# Design review: a nanobody against a STAS domain

The starting design is a nanobody set against the helical face of a STAS domain-containing protein from Candidatus Muproteobacteria. All structures and outcomes here are computed, and none has been tested in the laboratory.

Target sequence: MDSVRAKRRAGETKLVLDSVLDVSRAQALYRTLDQALGQSAPIVMDGSRVERVDTAAVQMLAAFGRAAHERGLKLKWQAPSAALRQAVDLLGLGAMCGFEA

Starting nanobody: DVQLVESGGGLVQPGGSLRLSCAASGDIDSIFFMGWYRQAPGKQRELVATIFRNGVILYADSVKGRFTISRDNAKNTVYLQMNSLRPEDTAVYYCNALVLSRSGKPGNYWGQGTLVTVSS

Here is the predicted structure of the unmutated complex.
């Protein structure tokens, strides 16, 4: 069961996060985020389905946001869930994830 | 199974420096990230710094410019150089790592903690 699915349309990559982002899915999450960075297209993150997220997943999302910024890739969030926002805020990683516009 | 062992904590005066080390051992194929959290009495655990396999580094805003994370990949070891220490840096510092085992199973591990006290 994948923690994220990617779609490529019209020169952008859309990543749809699954409802549970935890350590058991970390390898698939890391791989999908890394592949999205390699495509050098604008990225849209759909976090609307996220119900549970652990510290490992938040750190991976923050690192992804920072890597996208360093490469000049546009990253925006589409509807991050309350659970995702709360986990990110508790760790102080909102700006790094790209939540602040 | 993976073990994280911290060292380097202690008592230091404001303005001083300490260097923390954390070595990972056990069933390790690769490490996605290693880093440091801290927890002061009565406060929640907060991220201090993390270094990722791809070289990305995250720092908490409160430590940027004063702390530097680095790693030795041959030793599966991460270091935290802490300069210009302040009383508010007093906390137990925990090593944290996300590790891929040789069977391909990921695991999120924590060390036992090392106490850093900054006091005049």
């Amino acid at each position: 069961m994948d923690s994220v699915r990617a779609k490529r349309r019209a020169g952008e990559t859309k990543l749809v996060l699954d409802s549970v982002l935890d350590v058991s899915r970390a390898q698939a999450l890391y791989r999908t985020l890394d592949q999205a960075l390699g495509q050098s297209a604008p990225i849209v993150m759909d976090g609307s389905r996220v119900e549970r997220v652990d510290t490992a997943a938040v750190q991976m999302l923050a690192a992804f946001g920072r890597a996208a910024h360093e490469r000049g890739l546009k990253l925006k969030w589409q509807a991050p869930s309350a659970a995702l926002r709360q986990a990110v805020d508790l760790l102080g990683l909102g700006a790094m994830c790209g939540f602040e516009a | 199974d993976v073990q994280l062992v911290e060292s380097g904590g202690g008592l230091v005066q404001p303005g001083g420096s300490l260097r923390l080390s954390c070595a990972a051992s056990g069933d390790i194929d690769s490490i996605f990230f290693m880093g440091w959290y801290r927890q002061a009495p009565g406060k929640q655990r907060e991220l201090v710094a993390t270094i990722f396999r791809n070289g990305v580094i995250l720092y908490a805003d409160s430590v940027k410019g004063r702390f530097t994370i680095s790693r030795d990949n041959a030793k599966n070891t991460v270091y935290l150089q802490m300069n210009s220490l302040r009383p508010e840096d007093t906390a137990v510092y925990y090593c944290n790592a996300l590790v891929l085992s040789r069977s391909g199973k990921p695991g999120n591990y924590w060390g036992q903690g090392t106490l850093v006290t900054v006091s005049s």

Numbering is sequential along each chain rather than following an antibody scheme. Edits are always to the binder.

The binder's Y37 (framework), T50 (CDR2) and N96 (CDR3) hydrogen-bond to target Q59, with F33 (CDR1) lying alongside. On one side, binder F32 and R53 rest against target Y30, and CDR3 covers target V23, A26 and Q27. On the other, CDR2 reaches target A62, A63 and R66, while the framework meets target L91 and L93.

## F32→M, Y59→M and P106→D

F32 lies against target Q27, Y30 and M60. Y59 in CDR2 only grazes target M96, and P106 in CDR3 covers target V23 and A26.

Predicted affinity decreases. M32 keeps only target Y30, D106 just brushes target V23 and Q27, and M59 remains marginal. Losing an aromatic ring and placing a charge by a nonpolar patch could both contribute.

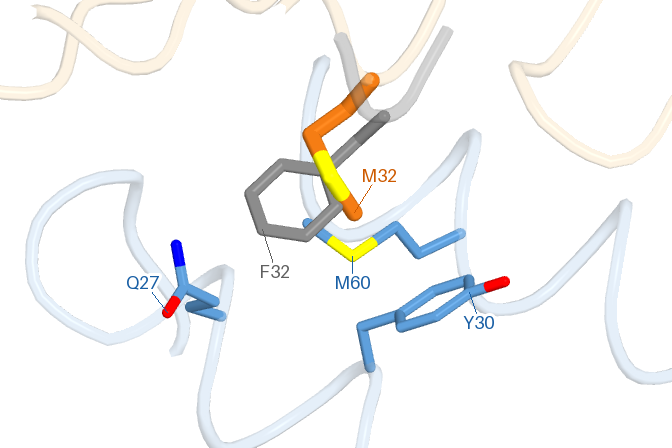
F32→M beside target Q27, Y30 and M60, with the old side chain gray, the new one orange and target residues blue. Throughout, dashed lines are the polar contacts of just the one model drawn; only those that persist from model to model count as bonds in the text.

## F33→L and L58→F

F33 touches target A56 and Q59, while L58 in CDR2 sits against target A62, R66 and M96.

Predicted affinity decreases sharply, and the variant has no reliable placement on the target. Leucine may fill too little space at 33, or phenylalanine too much at 58.

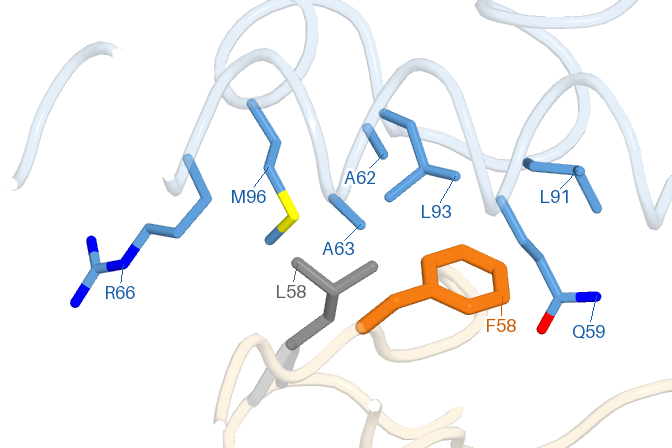
L58→F near target A62, A63, R66 and M96.

## F32→Y and N108→L

This variant adds a hydroxyl to the ring that meets target Q27, Y30 and M60. It also makes N108, a CDR3 residue touching target V23, nonpolar.

The result is a large decrease in predicted affinity. Y32 keeps target Q27 and Y30 but loses M60, and L108 meets target T55 and A56. Binder N54 gains hydrogen bonds to target Y30 and D34, while binder K64 comes near the like charge of target R66. That repulsion may hurt, but the contacts do not explain so large a loss.

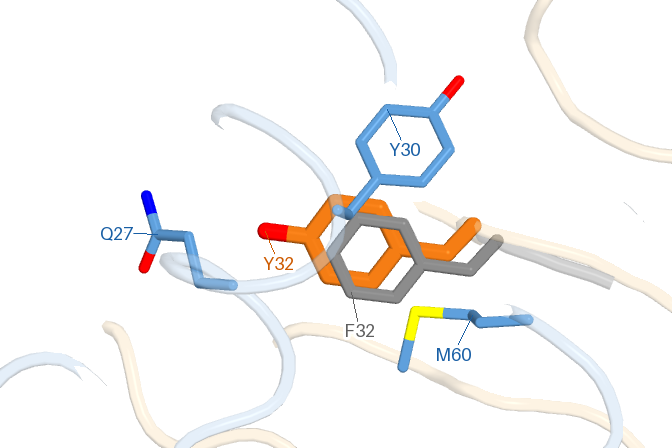
F32→Y with target Q27, Y30 and M60.

## F52→L and N108→L

F52 in CDR2 rests on target Q59, M60 and A63. Here it becomes leucine, as does N108, the neighbor of target V23.

Predicted affinity increases, and both edits are carried forward. L52 settles against target Y30, A63 and F64, and L108 again finds target T55 and A56. Binder L47 and T50 now press against target Q59, and binder Q44 reaches target L90, although the backbone hydrogen bond from binder I57 to target R66 is lost.

The smaller side chain at 52 may let CDR2 seat better on this nonpolar patch. Since L108 also appears in the previous variant, its effect may depend on the accompanying edit.

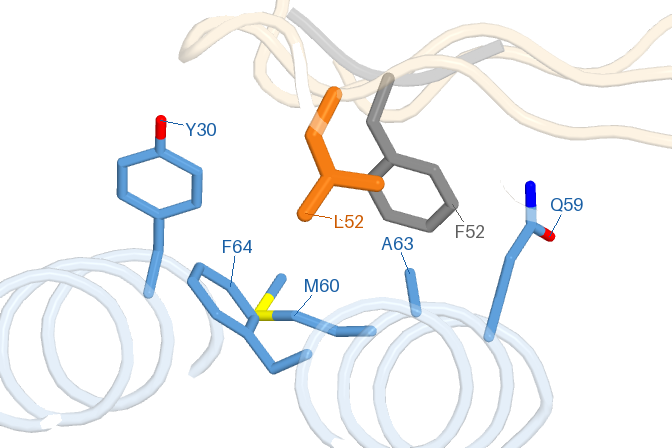
F52→L among target Y30, Q59, M60, A63 and F64.

## T50→H and R53→W

T50 hydrogen-bonds to target Q59, and R53 in CDR2 leans on target Y30. Both receive aromatic rings.

Against the best design so far, predicted affinity decreases steeply, with no dependable pose. Histidine may crowd target Q59, and tryptophan replaces a flexible, charged side chain with a rigid, bulky one.

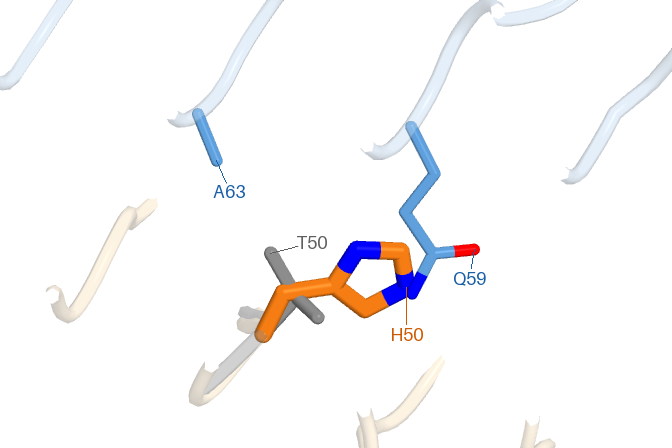
T50→H near target Q59 and A63, with the variant laid onto the earlier design's pose.

## F32→Q and N54→F

In the best design so far, F32 contacts target Q27 and Y30. N54 in CDR2 has a backbone hydrogen bond with target Y30 and also hydrogen-bonds to target D34.

A large decrease in predicted affinity follows, and the binding mode is uncertain. Glutamine gives up the ring beside target Y30, and a phenylalanine side chain cannot donate a hydrogen bond to target D34. Either could be responsible.

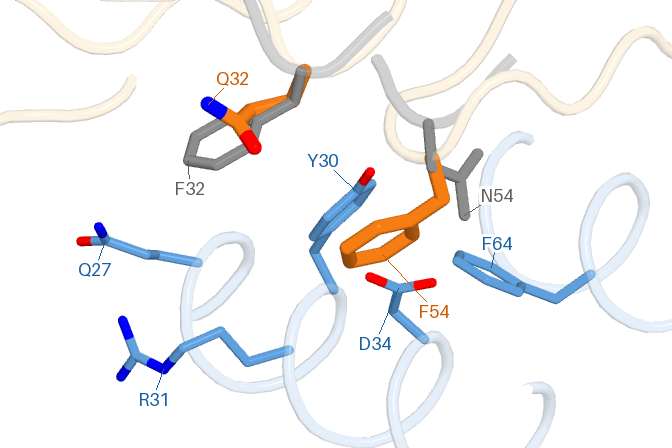
N54→F and F32→Q near target Q27, Y30 and D34, with the variant laid onto the earlier design's pose.

## F32→R, L98→Y and G107→I

F32 sits by target Q27 and Y30. In CDR3, L98 covers target A26 and A56, and G107 skims target V23.

Predicted affinity decreases greatly, leaving no trustworthy pose. Small alanines let a partner approach closely, so tyrosine at 98 may be too large. The charge at 32 and the stiffer backbone at 107 are other possible causes.

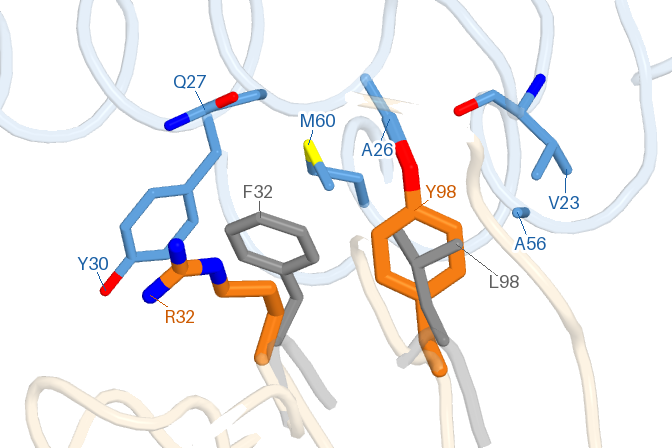
L98→Y and F32→R around target A26, Q27, Y30 and A56.

## F33→Y, R53→L and N54→M

F33 now meets target A56, Q59 and M60. R53 and N54 both touch target Y30, and N54 also bonds to target D34.

This variant shows a marked decrease in predicted affinity and cannot be placed with confidence. Two polar CDR2 side chains turn nonpolar beside an acidic target residue, while a hydroxyl enters the middle of the interface, where it may lack a partner.

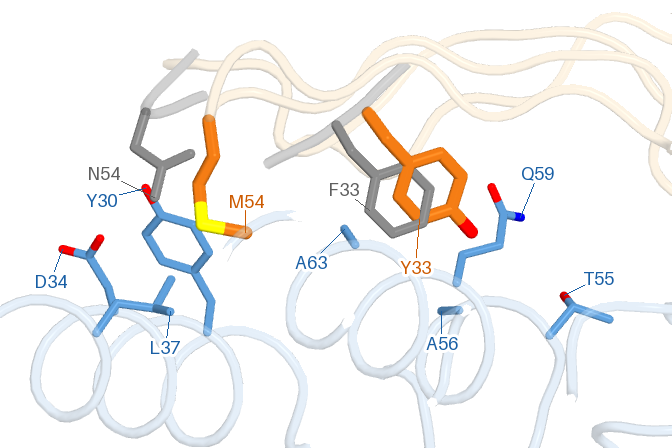
N54→M and F33→Y near target Y30, D34, A56 and Q59.

## L52→I and Y59→F

L52 nestles against target Y30, A63 and F64, whereas binder Y59 has only a glancing contact with target M96.

Although both edits are conservative, predicted affinity decreases sharply and the pose becomes unreliable. Isoleucine branches nearer the backbone than leucine or phenylalanine, which may spoil the fit at 52. The missing hydroxyl at 59 could instead matter within the nanobody itself.

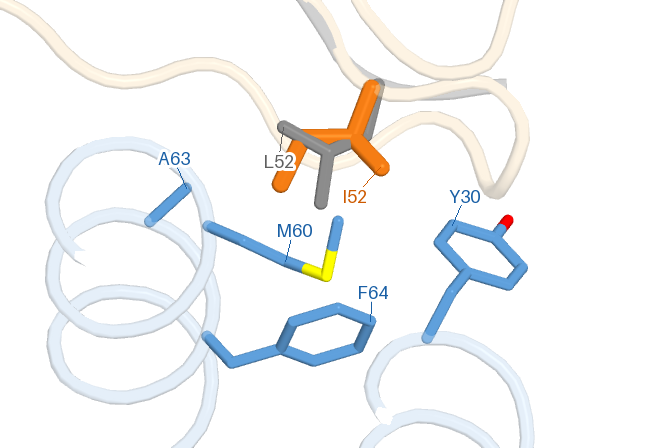
L52→I beside target Y30, M60, A63 and F64, with the variant laid onto the earlier design's pose.

## R53→F and P106→N

R53 lies along target Y30, and P106 now touches target V23 and S24.

There is a large decrease in predicted affinity, with no credible pose. Position 53 again loses its charge, and 106 again takes a short polar side chain next to a valine. Both changes are plausible liabilities.

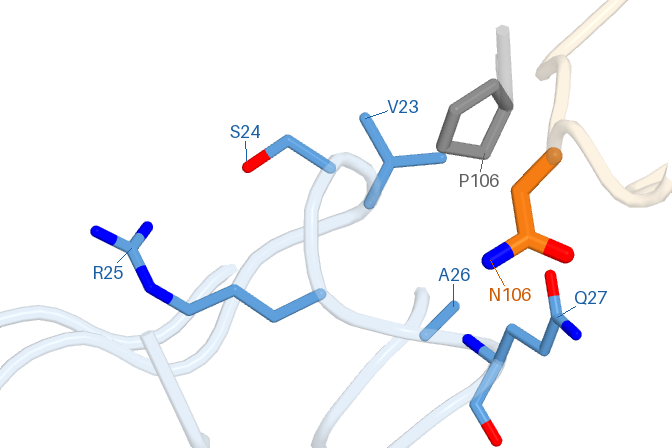
P106→N by target V23, S24, A26 and Q27.

## R53→G and G107→Y

This variant removes the R53 side chain from target Y30 and puts a ring on G107, at the fringe of target V23.

Predicted affinity decreases by a wide margin. G53 hardly reaches target Y30, Y107 finds no lasting contact, and binder L108 loses target A56. The variant seems to give up useful packing, and the added ring may distort CDR3.

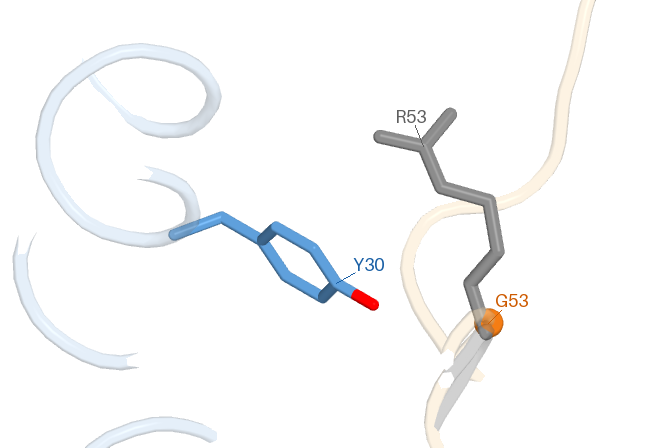
R53→G next to target Y30.

## N54→R, G107→N and L108→N

N54 bonds to target Y30 and D34, and G107 grazes target V23. L108, which covers target T55 and A56, returns to its starting identity.

The decrease in predicted affinity is large, and no pose is convincing. Arginine could in principle pair with target D34, but may be too long for asparagine's place. The CDR3 edits also sacrifice glycine's flexibility and leucine's nonpolar surface.

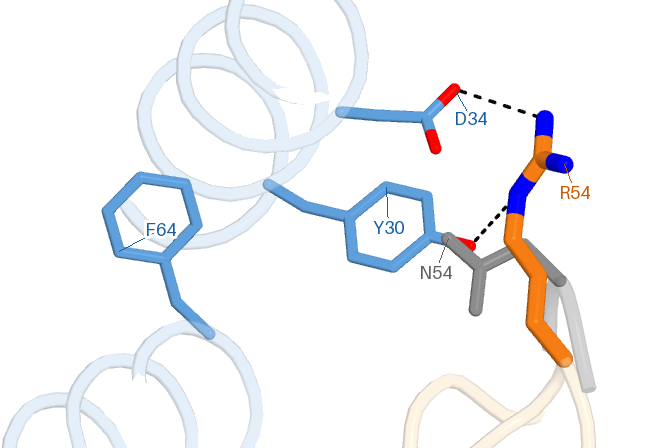
N54→R near target Y30, D34 and F64.

## L58→P and L98→R

L58 spans target A62, A63, R66 and M96, and L98 rests on target A26 and A56.

Predicted affinity decreases heavily, and the placement is again in doubt. Proline may disturb the strand leaving CDR2, while arginine would bring a charge against two alanines that cannot compensate it.

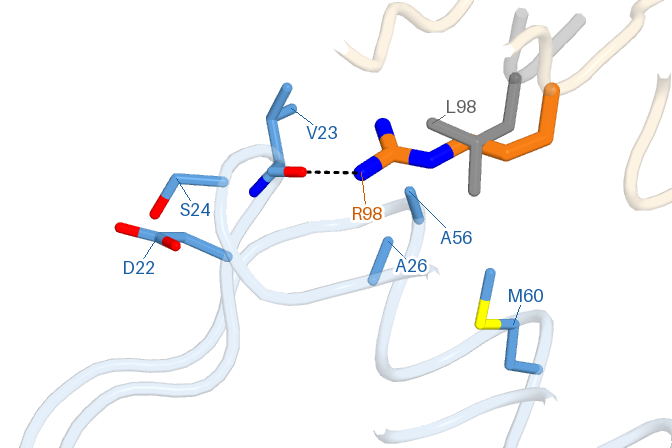
L98→R near target V23, A26, A56 and M60.

## F32→Y and R53→K

F32 touches target Q27 and Y30, and R53 touches the same target tyrosine. The edits preserve the ring and the positive charge, respectively.

Predicted affinity increases, so both edits join the best design so far. Y32 retains its packing and adds a hydrogen bond to target Q27. K53 stays on target Y30, while binder Q44 loses its packing against target L90.

The new bond is a plausible source of the gain, though lysine may contribute. Y32 made no such bond in the earlier variant that still had F52 and R53, so its value probably depends on its surroundings.

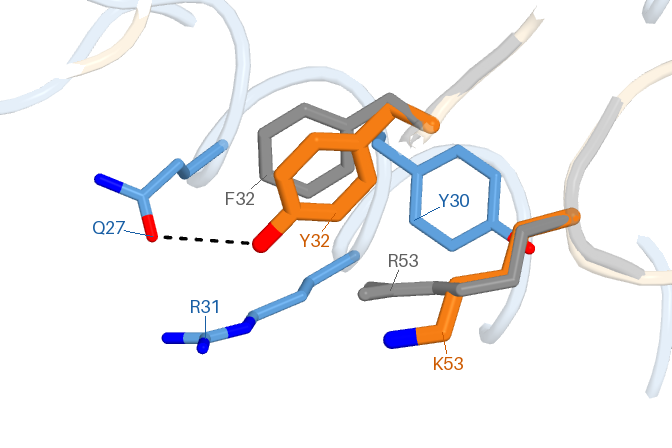
F32→Y and R53→K with target Q27, Y30 and R31.

## S30→D, V56→I and P106→M

Binder S30 in CDR1 has no persistent contact with the target. V56 in CDR2 touches target A63 and A67, and P106 meets target V23 and S24.

Predicted affinity increases, and all three edits are kept. I56 extends to target F64 while holding both alanines, and M106 lies across target V23, A26 and Q27. D30 stays out of contact. Binder F33 loses target M60, and binder L100 loses target Q27. Fuller coverage by the longer nonpolar side chains is the likely explanation, though no edit is tested alone.

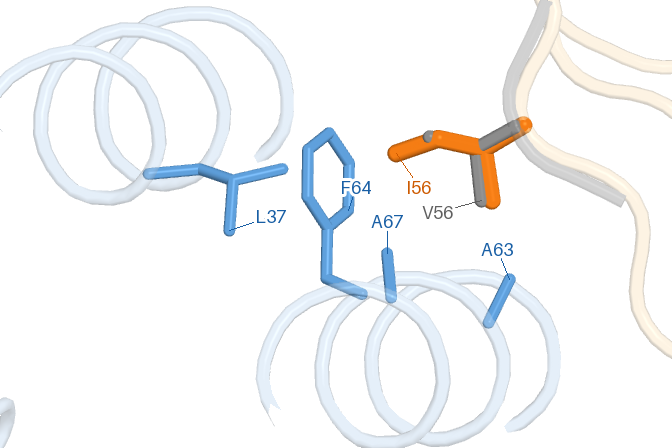
V56→I among target L37, A63, F64 and A67.

## F33→T and T50→Y

F33 rests on target A56 and Q59, and T50 hydrogen-bonds to that glutamine. In effect, the variant moves a ring from 33 to 50.

Predicted affinity decreases substantially. Y50 keeps a hydrogen bond to target Q59 and reaches target A63, but T33 makes no stable contact. Binder L47 loses target Q59, and binder W110 loses target T55. A new salt bridge between binder K64 and target E70 apparently cannot offset the poorer fit at the center.

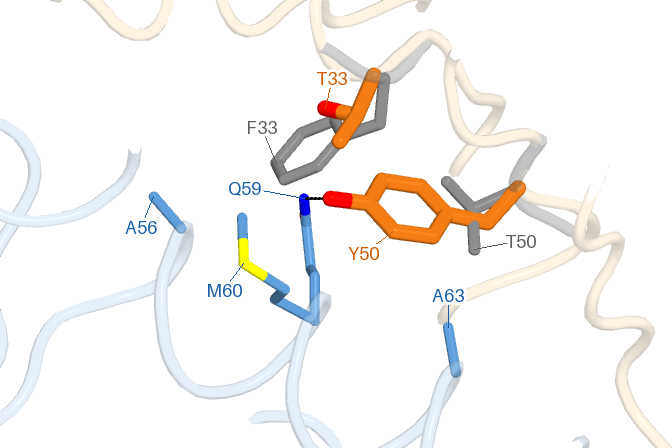
F33→T and T50→Y around target A56, Q59, M60 and A63.

## F33→Y, L58→F and G107→H

F33 contacts target A56 and Q59, L58 covers target A62, A63, R66 and M96, and G107 brushes target V23.

The variant brings a large decrease in predicted affinity. Y33 touches target M60 instead, and neither F58 nor H107 holds a contact. The larger side chains may push the binder out of its previous seat.

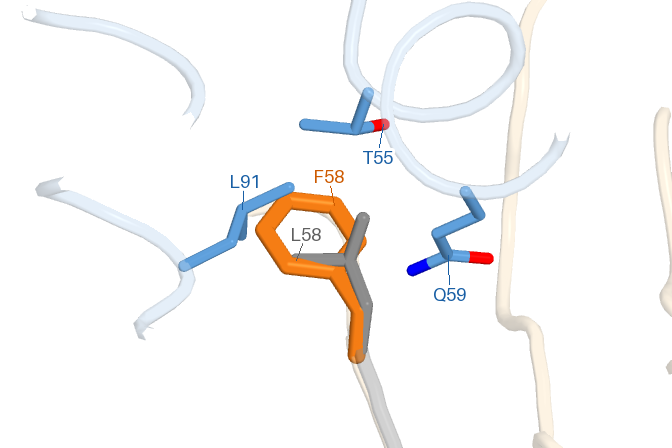
L58→F with target T55, Q59 and L91, the old binder laid onto the new pose.

## The final design

The best design overall carries S30→D, F32→Y, F52→L, R53→K, V56→I, P106→M and N108→L. Its predicted affinity is far higher than the starting design's, and its interface is modelled with confidence.

Final sequence: DVQLVESGGGLVQPGGSLRLSCAASGDIDDIYFMGWYRQAPGKQRELVATILKNGIILYADSVKGRFTISRDNAKNTVYLQMNSLRPEDTAVYYCNALVLSRSGKMGLYWGQGTLVTVSS

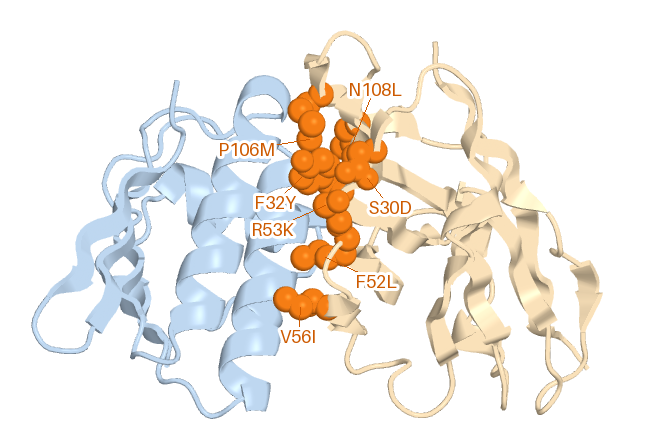
The final complex, with the target pale blue, the binder pale orange and side chains that differ from the start shown as orange spheres.

## What this target wants from a binder

Because every variant combines edits, preferences at single positions remain inferences. The predictions favor a polar center, with binder Y37, T50 and N96 hydrogen-bonding to target Q59 and F33 beside them. Around target Y30, they favor a ring at binder 32 that can also bond to target Q27, a flexible positive side chain at 53, and asparagine at 54 to reach target D34.

Elsewhere they favor nonpolar, nonaromatic side chains. Binder L52, I56 and L58 cover the patch around target A63 and F64, while L98, M106 and L108 cover target V23, A26, T55 and A56. The framework adds contacts through L47 on target L93, W110 on target T55, and Q44, which bonds to the backbone of target D89 and L90.

The predictions disfavor rings at binder 50, 53, 58 and 98, nonaromatic residues at 32, and short polar ones at 106. Every variant that replaces binder F33, N54 or G107 has much lower predicted affinity, so these are best left in place.